# Sequence changes in a minibinder against a Triticum O-methyltransferase domain-containing protein

The target is an O-methyltransferase domain-containing protein from Triticum.

Target sequence: MLAWSPIAASLWRPSSGITATSLRAWTSLVDTGGAHGATAEAIAKALPHINCTVLDLPHAIAGAPAISNVQFVAGDLFEYVPPADVVLLKWVLCLWQDEDAVKVLRRCKEAIISRGAKGKVIIVEVVIDSSMSRDGVLLRETQVLFDVQMMHVDGGERDEKQWREIFLEAGFSDYKITPMLGFRSIIEVYP

Starting binder sequence: GLTAEPAVERDPRGRYDVLMVIEDDDDDDDDGLVYLAVADIDPDAEDPQAEGARIVAEAMAELAQ

The predicted pose of the binder on its target:
């Protein structure tokens, strides 16, 4: 059964009673680590009023195609994230230990706050449900095989408590986790 | 009905996933509700783009219920 939530939908759609003005207020998104822009392109096609920026290292965006409503910016997300209503962190924080993940989130919070109070960070990562597992690890064979191949990075998979501690240390006030299809969850984090 | 804009990407670790931006074209009052969804692609898939499309079709069929 699919487990998505209207909350994820509310990210791109304002509340019904205020709708037209709230839609116009959300005009920018930064896709951190977005490489050649496939995700940013999908977002820009679905929401043509949003200006999408892919922020990645110079070599990661080298040779990126021209994409309507998508700009590519070379930069280091530890140093600076451009101002944005929404910052997307897809498969970024799993590469970093908690201390570095906090640093990244602080840059994202700065970018969002510079645009106003309604912005958010969207994280796409695994959230381990340790309460549903005897070993505190997701037990689906396919997901375990993926994670074993990738375990030699500094980060790793995190449960909700670990995520919450990172968010609090980075100075965020609230978050919401929505499980998705497969192994990932979408985490919305509010400054 | 529901429409999806998909993106198949390969992450820095070499895995593929498909991200879906899903909206309901029929609901003018809601300004086209937008859902964001992500699914992993089997690393043994011969064609990650085709497997991503298959996953999107399955997700859209589930949402239509």
């Amino acid at each position: 059964m699919l487990a998505w939530s209207p909350i994820a939908a509310s990210l791109w759609r304002p509340s019904s009673g205020i709708t037209a003005t709230s839609l116009r207020a959300w005009t920018s998104l930064v896709d951190t680590g977005g490489a050649h822009g496939a995700t940013a392109e999908a977002i820009a096609k679905a929401l043509p009023h949003i200006n999408c920026t892919v922020l990645d290292l110079p070599h990661a965006i080298a040779g990126a195609p021209a994409i309507s409503n998508v700009q590519f910016v070379a930069g280091d997300l530890f140093e600076y994230v451009p101002p944005a209503d929404v910052v997307l962190l897809k498969w970024v924080l799993c590469l970093w230990q908690d201390e570095d993940a906090v640093k990244v989130l602080r840059r994202c919070k700065e970018a969002i706050i510079s645009r106003g109070a309604k912005g958010k960070v969207i994280i796409v990562e695994v959230v381990i449900d340790s309460s549903m597992s005897r070993d505190g690890v997701l037990l689906r064979e396919t997901q375990v095989l993926f994670d074993v191949q990738m375990m030699h990075v500094d980060g790793g998979e995190r449960d909700e408590k670990q995520w919450r501690e990172i968010f609090l240390e980075a100075g965020f006030s609230d978050y919401k986790i929505t499980p998705m299809l497969g192994f990932r969850s979408i985490i919305e984090v509010y400054p | 009905g529901l429409t999806a804009e998909p993106a198949v990407e390969r992450d820095p670790r070499g895995r593929y996933d498909v991200l879906m931006v899903i909206e309901d074209d029929d609901d003018d009052d809601d300004d086209g509700l937008v859902y964001l969804a992500v699914a992993d692609i089997d690393p043994d898939a011969e064609d990650p783009q085709a497997e991503g499309a298959r996953i999107v079709a399955e997700a859209m069929a589930e949402l239509a219920q």

All structures and changes in binding described here are computed, not measured.

## Step 1: L19M

The L19M variant is predicted to be an impaired binder. On the binder's second strand, L19 rests against target T39 and K90, whereas methionine reaches only K90. Branched leucine probably fills this space better. The starting design remains the baseline.

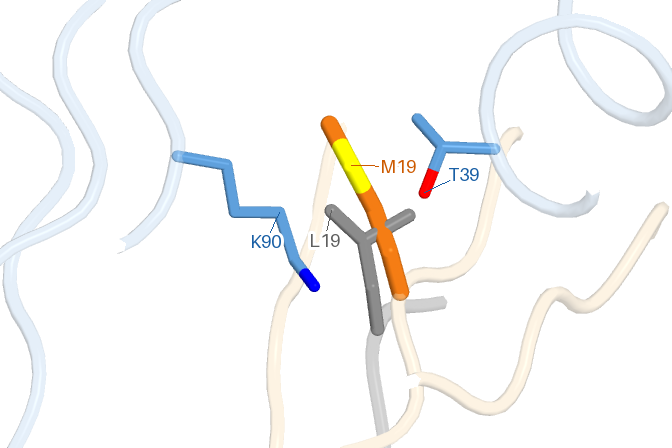
L19M near target T39 and K90, with the old side chain in gray, the new one in orange and target residues in blue. Here and below, any dashes link polar atoms that lie close in one sampled model; the text counts only contacts that most of the models share.

## Step 2: E5M and D17P

Together, E5M and D17P are predicted to be strongly destabilizing for binding. Binder E5 lies against target A42, K45 and A46, while binder D17 forms a salt bridge with target K90 and contacts W91. The variant cannot be placed reliably. Proline removes a charge and may disrupt the second strand, but neither change is tested alone.

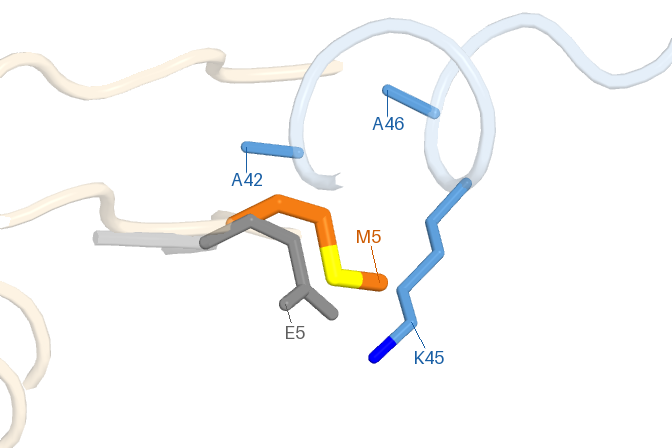
E5M with target A42, K45 and A46.

## Step 3: D30S

Under D30S, predicted binding is essentially unaffected. This binder loop position makes no persistent target contact as aspartate and only grazes target R24 as serine, so its charge appears to matter little. The baseline keeps D30.

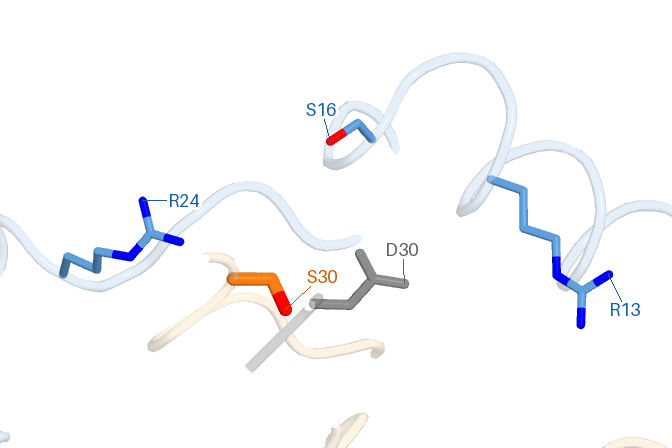
D30S with target R13, S16 and R24.

## Step 4: V21H

Should V21H be adopted, the target is expected to be held far more weakly. V21, on the binder's second strand, sits against target A42, I43 and A46. With histidine, no dependable complex emerges, plausibly because a larger, polar ring fits poorly on this nonpolar helical surface.

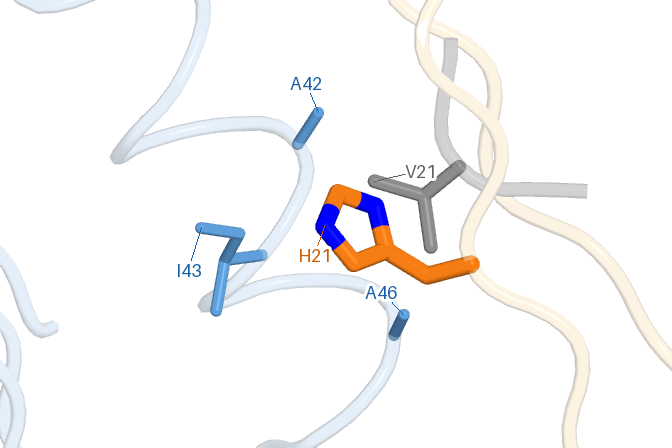
V21H with target A42, I43 and A46.

## Step 5: M20E

The prediction is that M20E greatly weakens binding. Binder M20 has no consistent target contact, and the variant's placement is uncertain, so contacts do not explain the loss. Strand side chains alternate in direction, and this one may support the binder's own core, where a charge would be costly.

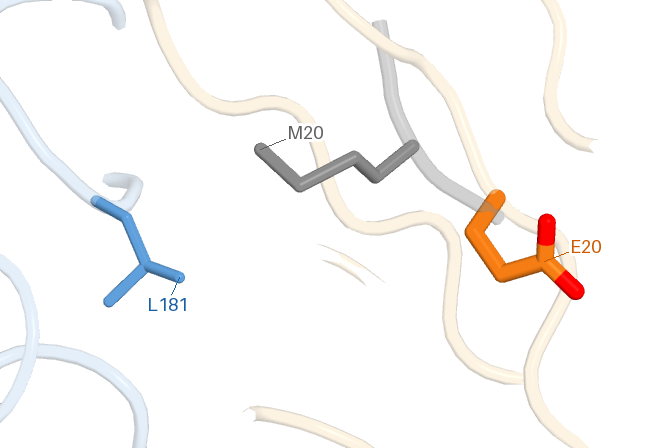
M20E with target L181.

## Step 6: E9I and L36W

Once E9I and L36W are in the sequence, predicted affinity is much lower. E9, on the binder's first strand, hydrogen-bonds to target T39 and pairs with K90. L36, on its third strand, lightly brushes target I122, M180 and I186. No reliable binding arrangement results, which could reflect lost polar bonds, crowding by tryptophan, or both.

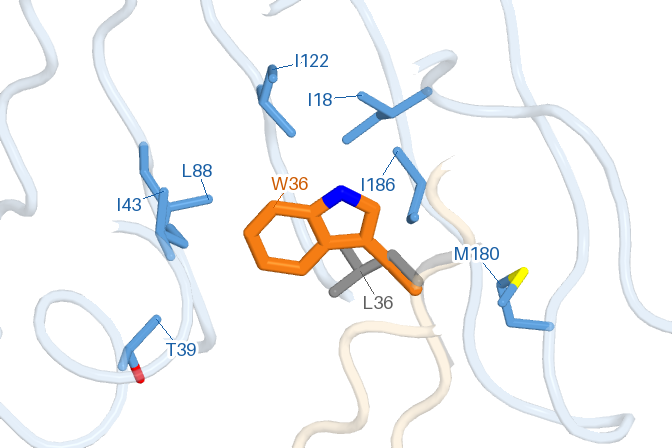
L36W with target residues including I122, M180 and I186.

## Step 7: E23S and V38L

The variant carrying E23S and V38L is predicted to be a roughly equivalent binder. Binder position 23 skims target A46 with either residue. On the third strand, L38 keeps valine's contact with target V124, adds M180 and R184, and forms a backbone hydrogen bond with L181. However, the binder shifts, separating its R15 from target F146 and its L19 from target K90. Gains and losses may cancel, and neither change is kept.

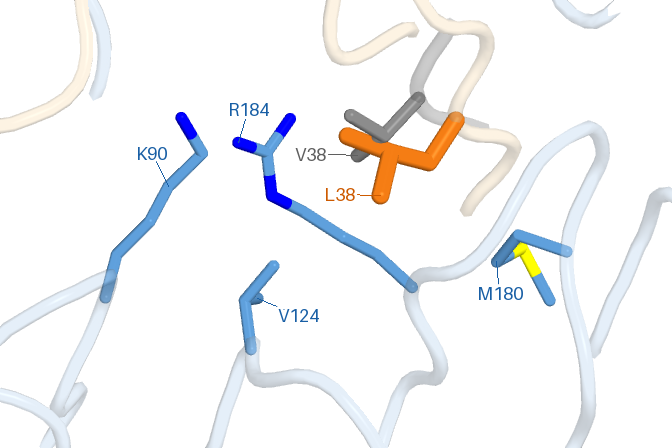
V38L with target K90, V124, M180 and R184.

## Step 8: V38R

V38R is predicted to destabilize binding severely. Binder V38 offers a compact nonpolar group to target V124, and the arginine variant has no well-defined position on the target. A long, positively charged side chain probably suits neither that contact nor the nearby target K90 and R184.

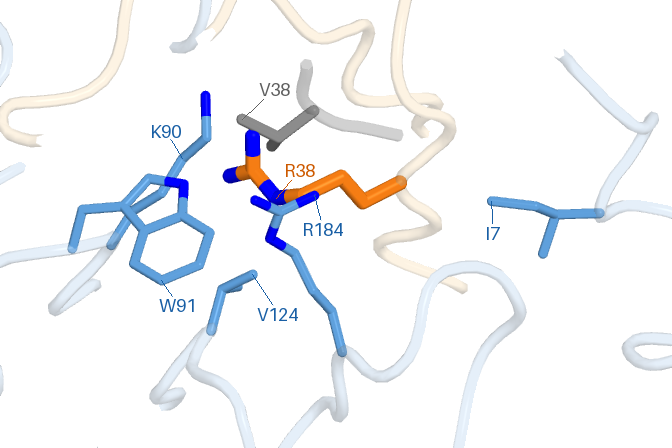
V38R with target residues including K90, V124 and R184.

## Step 9: D17E and E23V

Under D17E and E23V, modelled binding is better. Binder E17 retains the salt bridge with target K90 and the packing against W91, and its longer side chain adds a hydrogen bond to W91. Binder V23 settles against target A46, which glutamate hardly reached.

Elsewhere, binder G32 and D40 gain backbone hydrogen bonds to target R24 and L181, respectively, and binder L36 contacts target I122. Binder E9 loses its bond to the target T39 backbone, and binder V21 leaves target A42. The benefit cannot be assigned to either change alone, and both enter the new baseline.

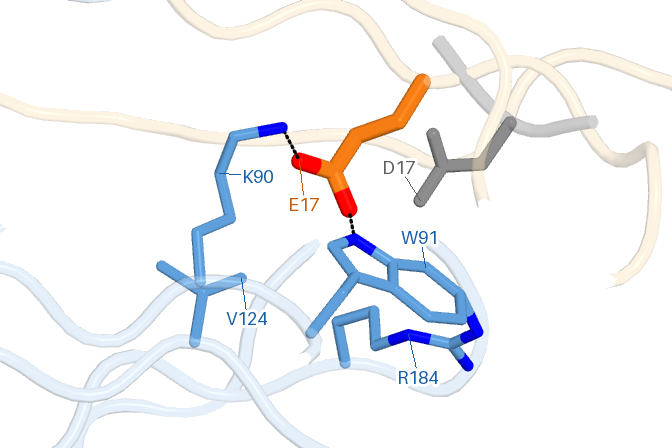
D17E with target K90, W91, V124 and R184.

## Step 10: A37T

Should A37T be adopted, the target is expected to be held more weakly. On the binder's third strand, A37 only grazes target I18, M180 and I186, whereas threonine contacts target W12. Binder M20 also reaches that tryptophan, but binder D40 loses its backbone bond to target L181 and its contact with G182. The added bulk may unsettle that end of the strand.

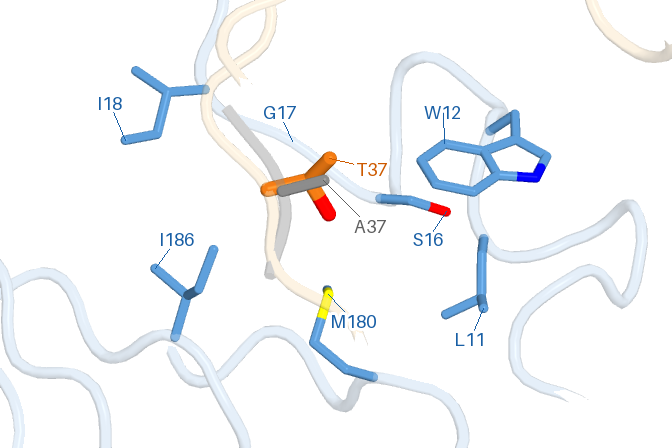
A37T with target residues including W12, I18, M180 and I186.

## Step 11: D30E and L36E

The prediction is that D30E with L36E sharply weakens binding. Binder D30 is marginal, just brushing target R24, while binder L36 now sits against target I122 and I186. The variant yields no trustworthy complex. A charge against two isoleucines is the likelier cause, although it is not isolated.

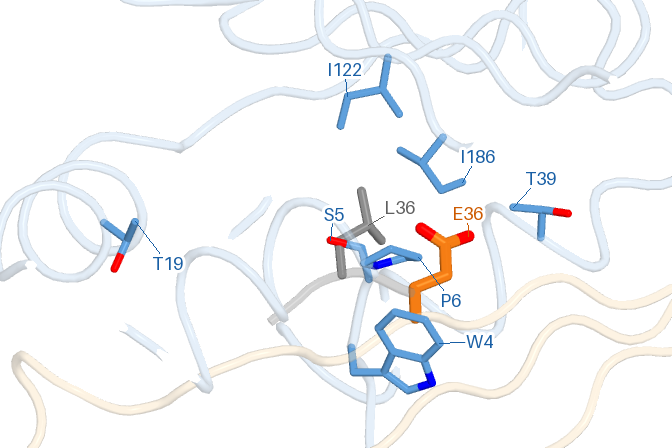
L36E with target residues including I122 and I186.

## Step 12: P12Y and I55V

Once P12Y and I55V are introduced, computed affinity is lower. In a binder loop, tyrosine trades proline's contact with target W91 for L95 and M150. Position 55, in the binder's helix, has no lasting target contact with either residue. Despite some gains elsewhere, binder D40 loses target G182. Reduced loop rigidity or altered internal packing could be responsible, and the baseline stands.

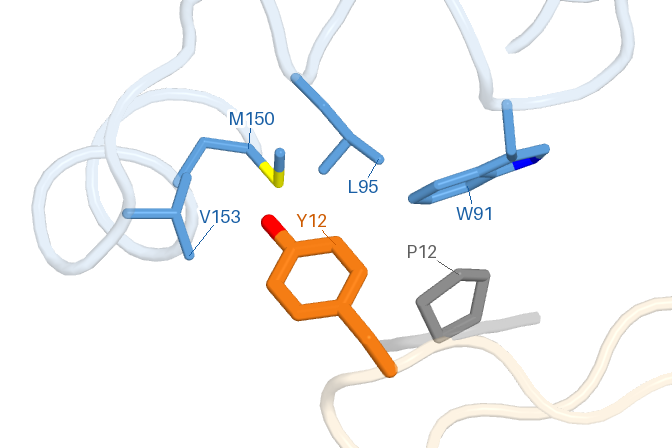
P12Y with target W91, L95, M150 and V153.

## Step 13: E9I

The E9I variant is predicted to be a greatly impaired binder. Isoleucine contacts target A38 and T39 but cannot replace glutamate's hydrogen bond to T39 or salt bridge with K90. The binder moves, detaching its E5 from target A42, its A7 from target A38 and its D11 from target R184. E9 appears to anchor the first strand, and its loss could suffice to explain step 6.

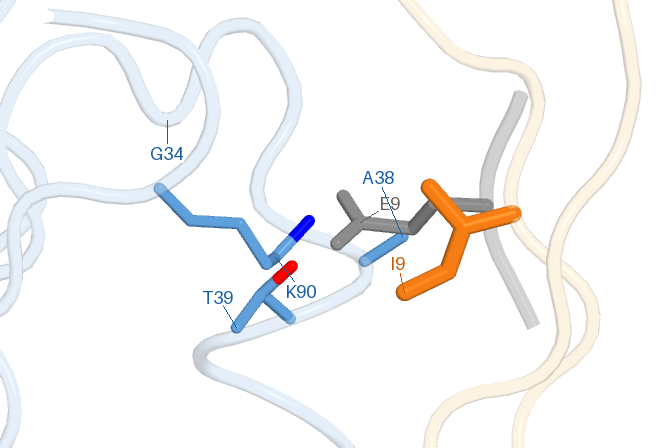
E9I with target G34, A38, T39 and K90.

## Step 14: E17F and V38L

The combination of E17F and V38L is predicted to be destabilizing for binding. Binder F17 lies against target K90, W91 and R184 but gives up the salt bridge and hydrogen bond. Binder L38 adds target I186 to valine's contacts with V124 and M180. The binder repositions, gaining some contacts and losing others. Since V38L belonged to a neutral pair in step 7, suspicion falls mainly on E17F, though the baselines differ.

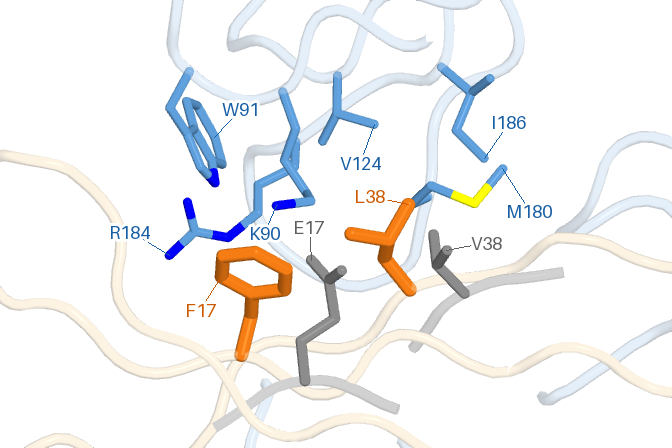
V38L and E17F with target K90, W91, V124, M180, R184 and I186.

## Step 15: E9M

Under E9M, predicted binding is worse. Like isoleucine, methionine contacts target A38 and T39 without the polar bonds to T39 and K90. The binder shifts, and its G32 and D40 lose their backbone bonds to target R24 and L181. The penalty is smaller than for isoleucine, perhaps because methionine is closer to glutamate in shape.

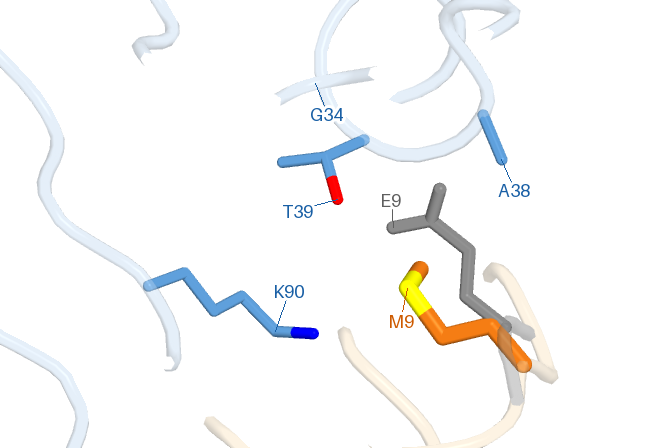
E9M with target G34, A38, T39 and K90.

## Step 16: E17D and V38P

Should E17D and V38P be adopted, a weaker hold on the target is expected. Binder D17 forms salt bridges with target K90 and R184 but loses the hydrogen bond to W91. Binder P38 extends its contacts to target R184 and I186, yet lacks the backbone NH used in strand pairing. The binder is displaced, and its R15, L19 and G32 part from target F146, T39 and R24, respectively. Either change could contribute, and neither is kept.

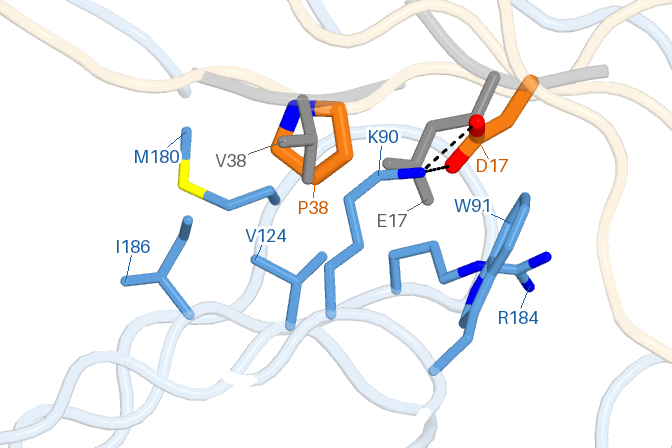
E17D and V38P with target K90, W91, V124, M180, R184 and I186.

## Step 17: P6M

The prediction is that P6M greatly strengthens binding. On the binder's first strand, both proline and methionine merely graze target A42, so direct contact does not explain the gain. The new interactions are distant: binder D24 makes a backbone hydrogen bond to target R24, binder V34 pairs its backbone with target A20, and binder Y35 contacts target G17. Removing proline may let the binder's sheet form more regularly. P6M joins the baseline.

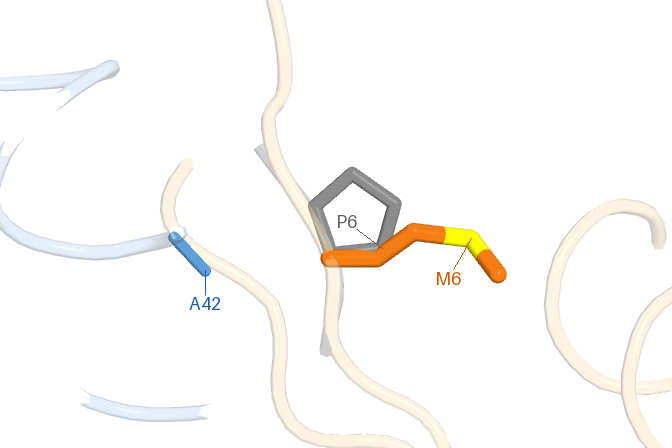
P6M with target A42.

## Final design

The best design carries P6M, D17E and E23V. It is predicted to bind far better than the starting design, with a confidently modelled interface.

Final binder sequence: GLTAEMAVERDPRGRYEVLMVIVDDDDDDDDGLVYLAVADIDPDAEDPQAEGARIVAEAMAELAQ

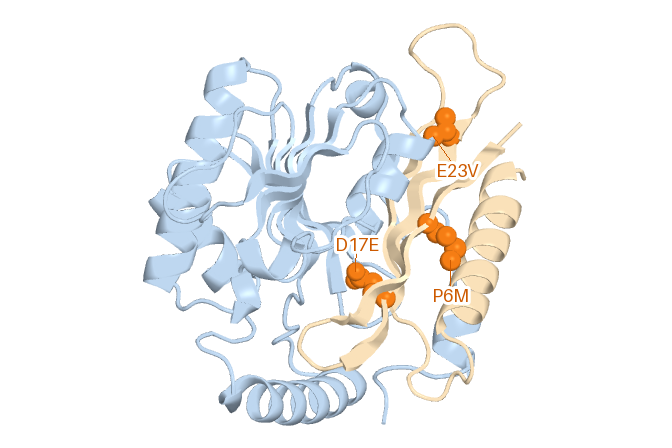
The final complex, with the target in pale blue, the binder in pale orange and side chains that differ from the start as orange spheres.

## What the predictions favor

The predictions favor glutamates at binder positions 9 and 17, both pairing with target K90. E9 also hydrogen-bonds to target T39, and E17 engages target W91 and R184. Nonpolar replacement is disfavored at position 9 and probably at 17.

Moderately sized nonpolar side chains suit the neighboring surfaces: binder L19 against target T39 and K90, binder V21 against target I43 and A46, and binder L36 and V38 against target I122, V124 and M180. Histidine at 21, arginine at 38 and probably glutamate at 36 are best avoided.

The favored binder also presents a regular strand edge, with its V34, L36 and D40 bonding to the backbones of target A20, I18 and L181. Methionine is preferred to proline at binder position 6, apparently for the sake of the fold. Binder M20 and A37, which end up against target W12, are best retained, while loop position 30 tolerates serine.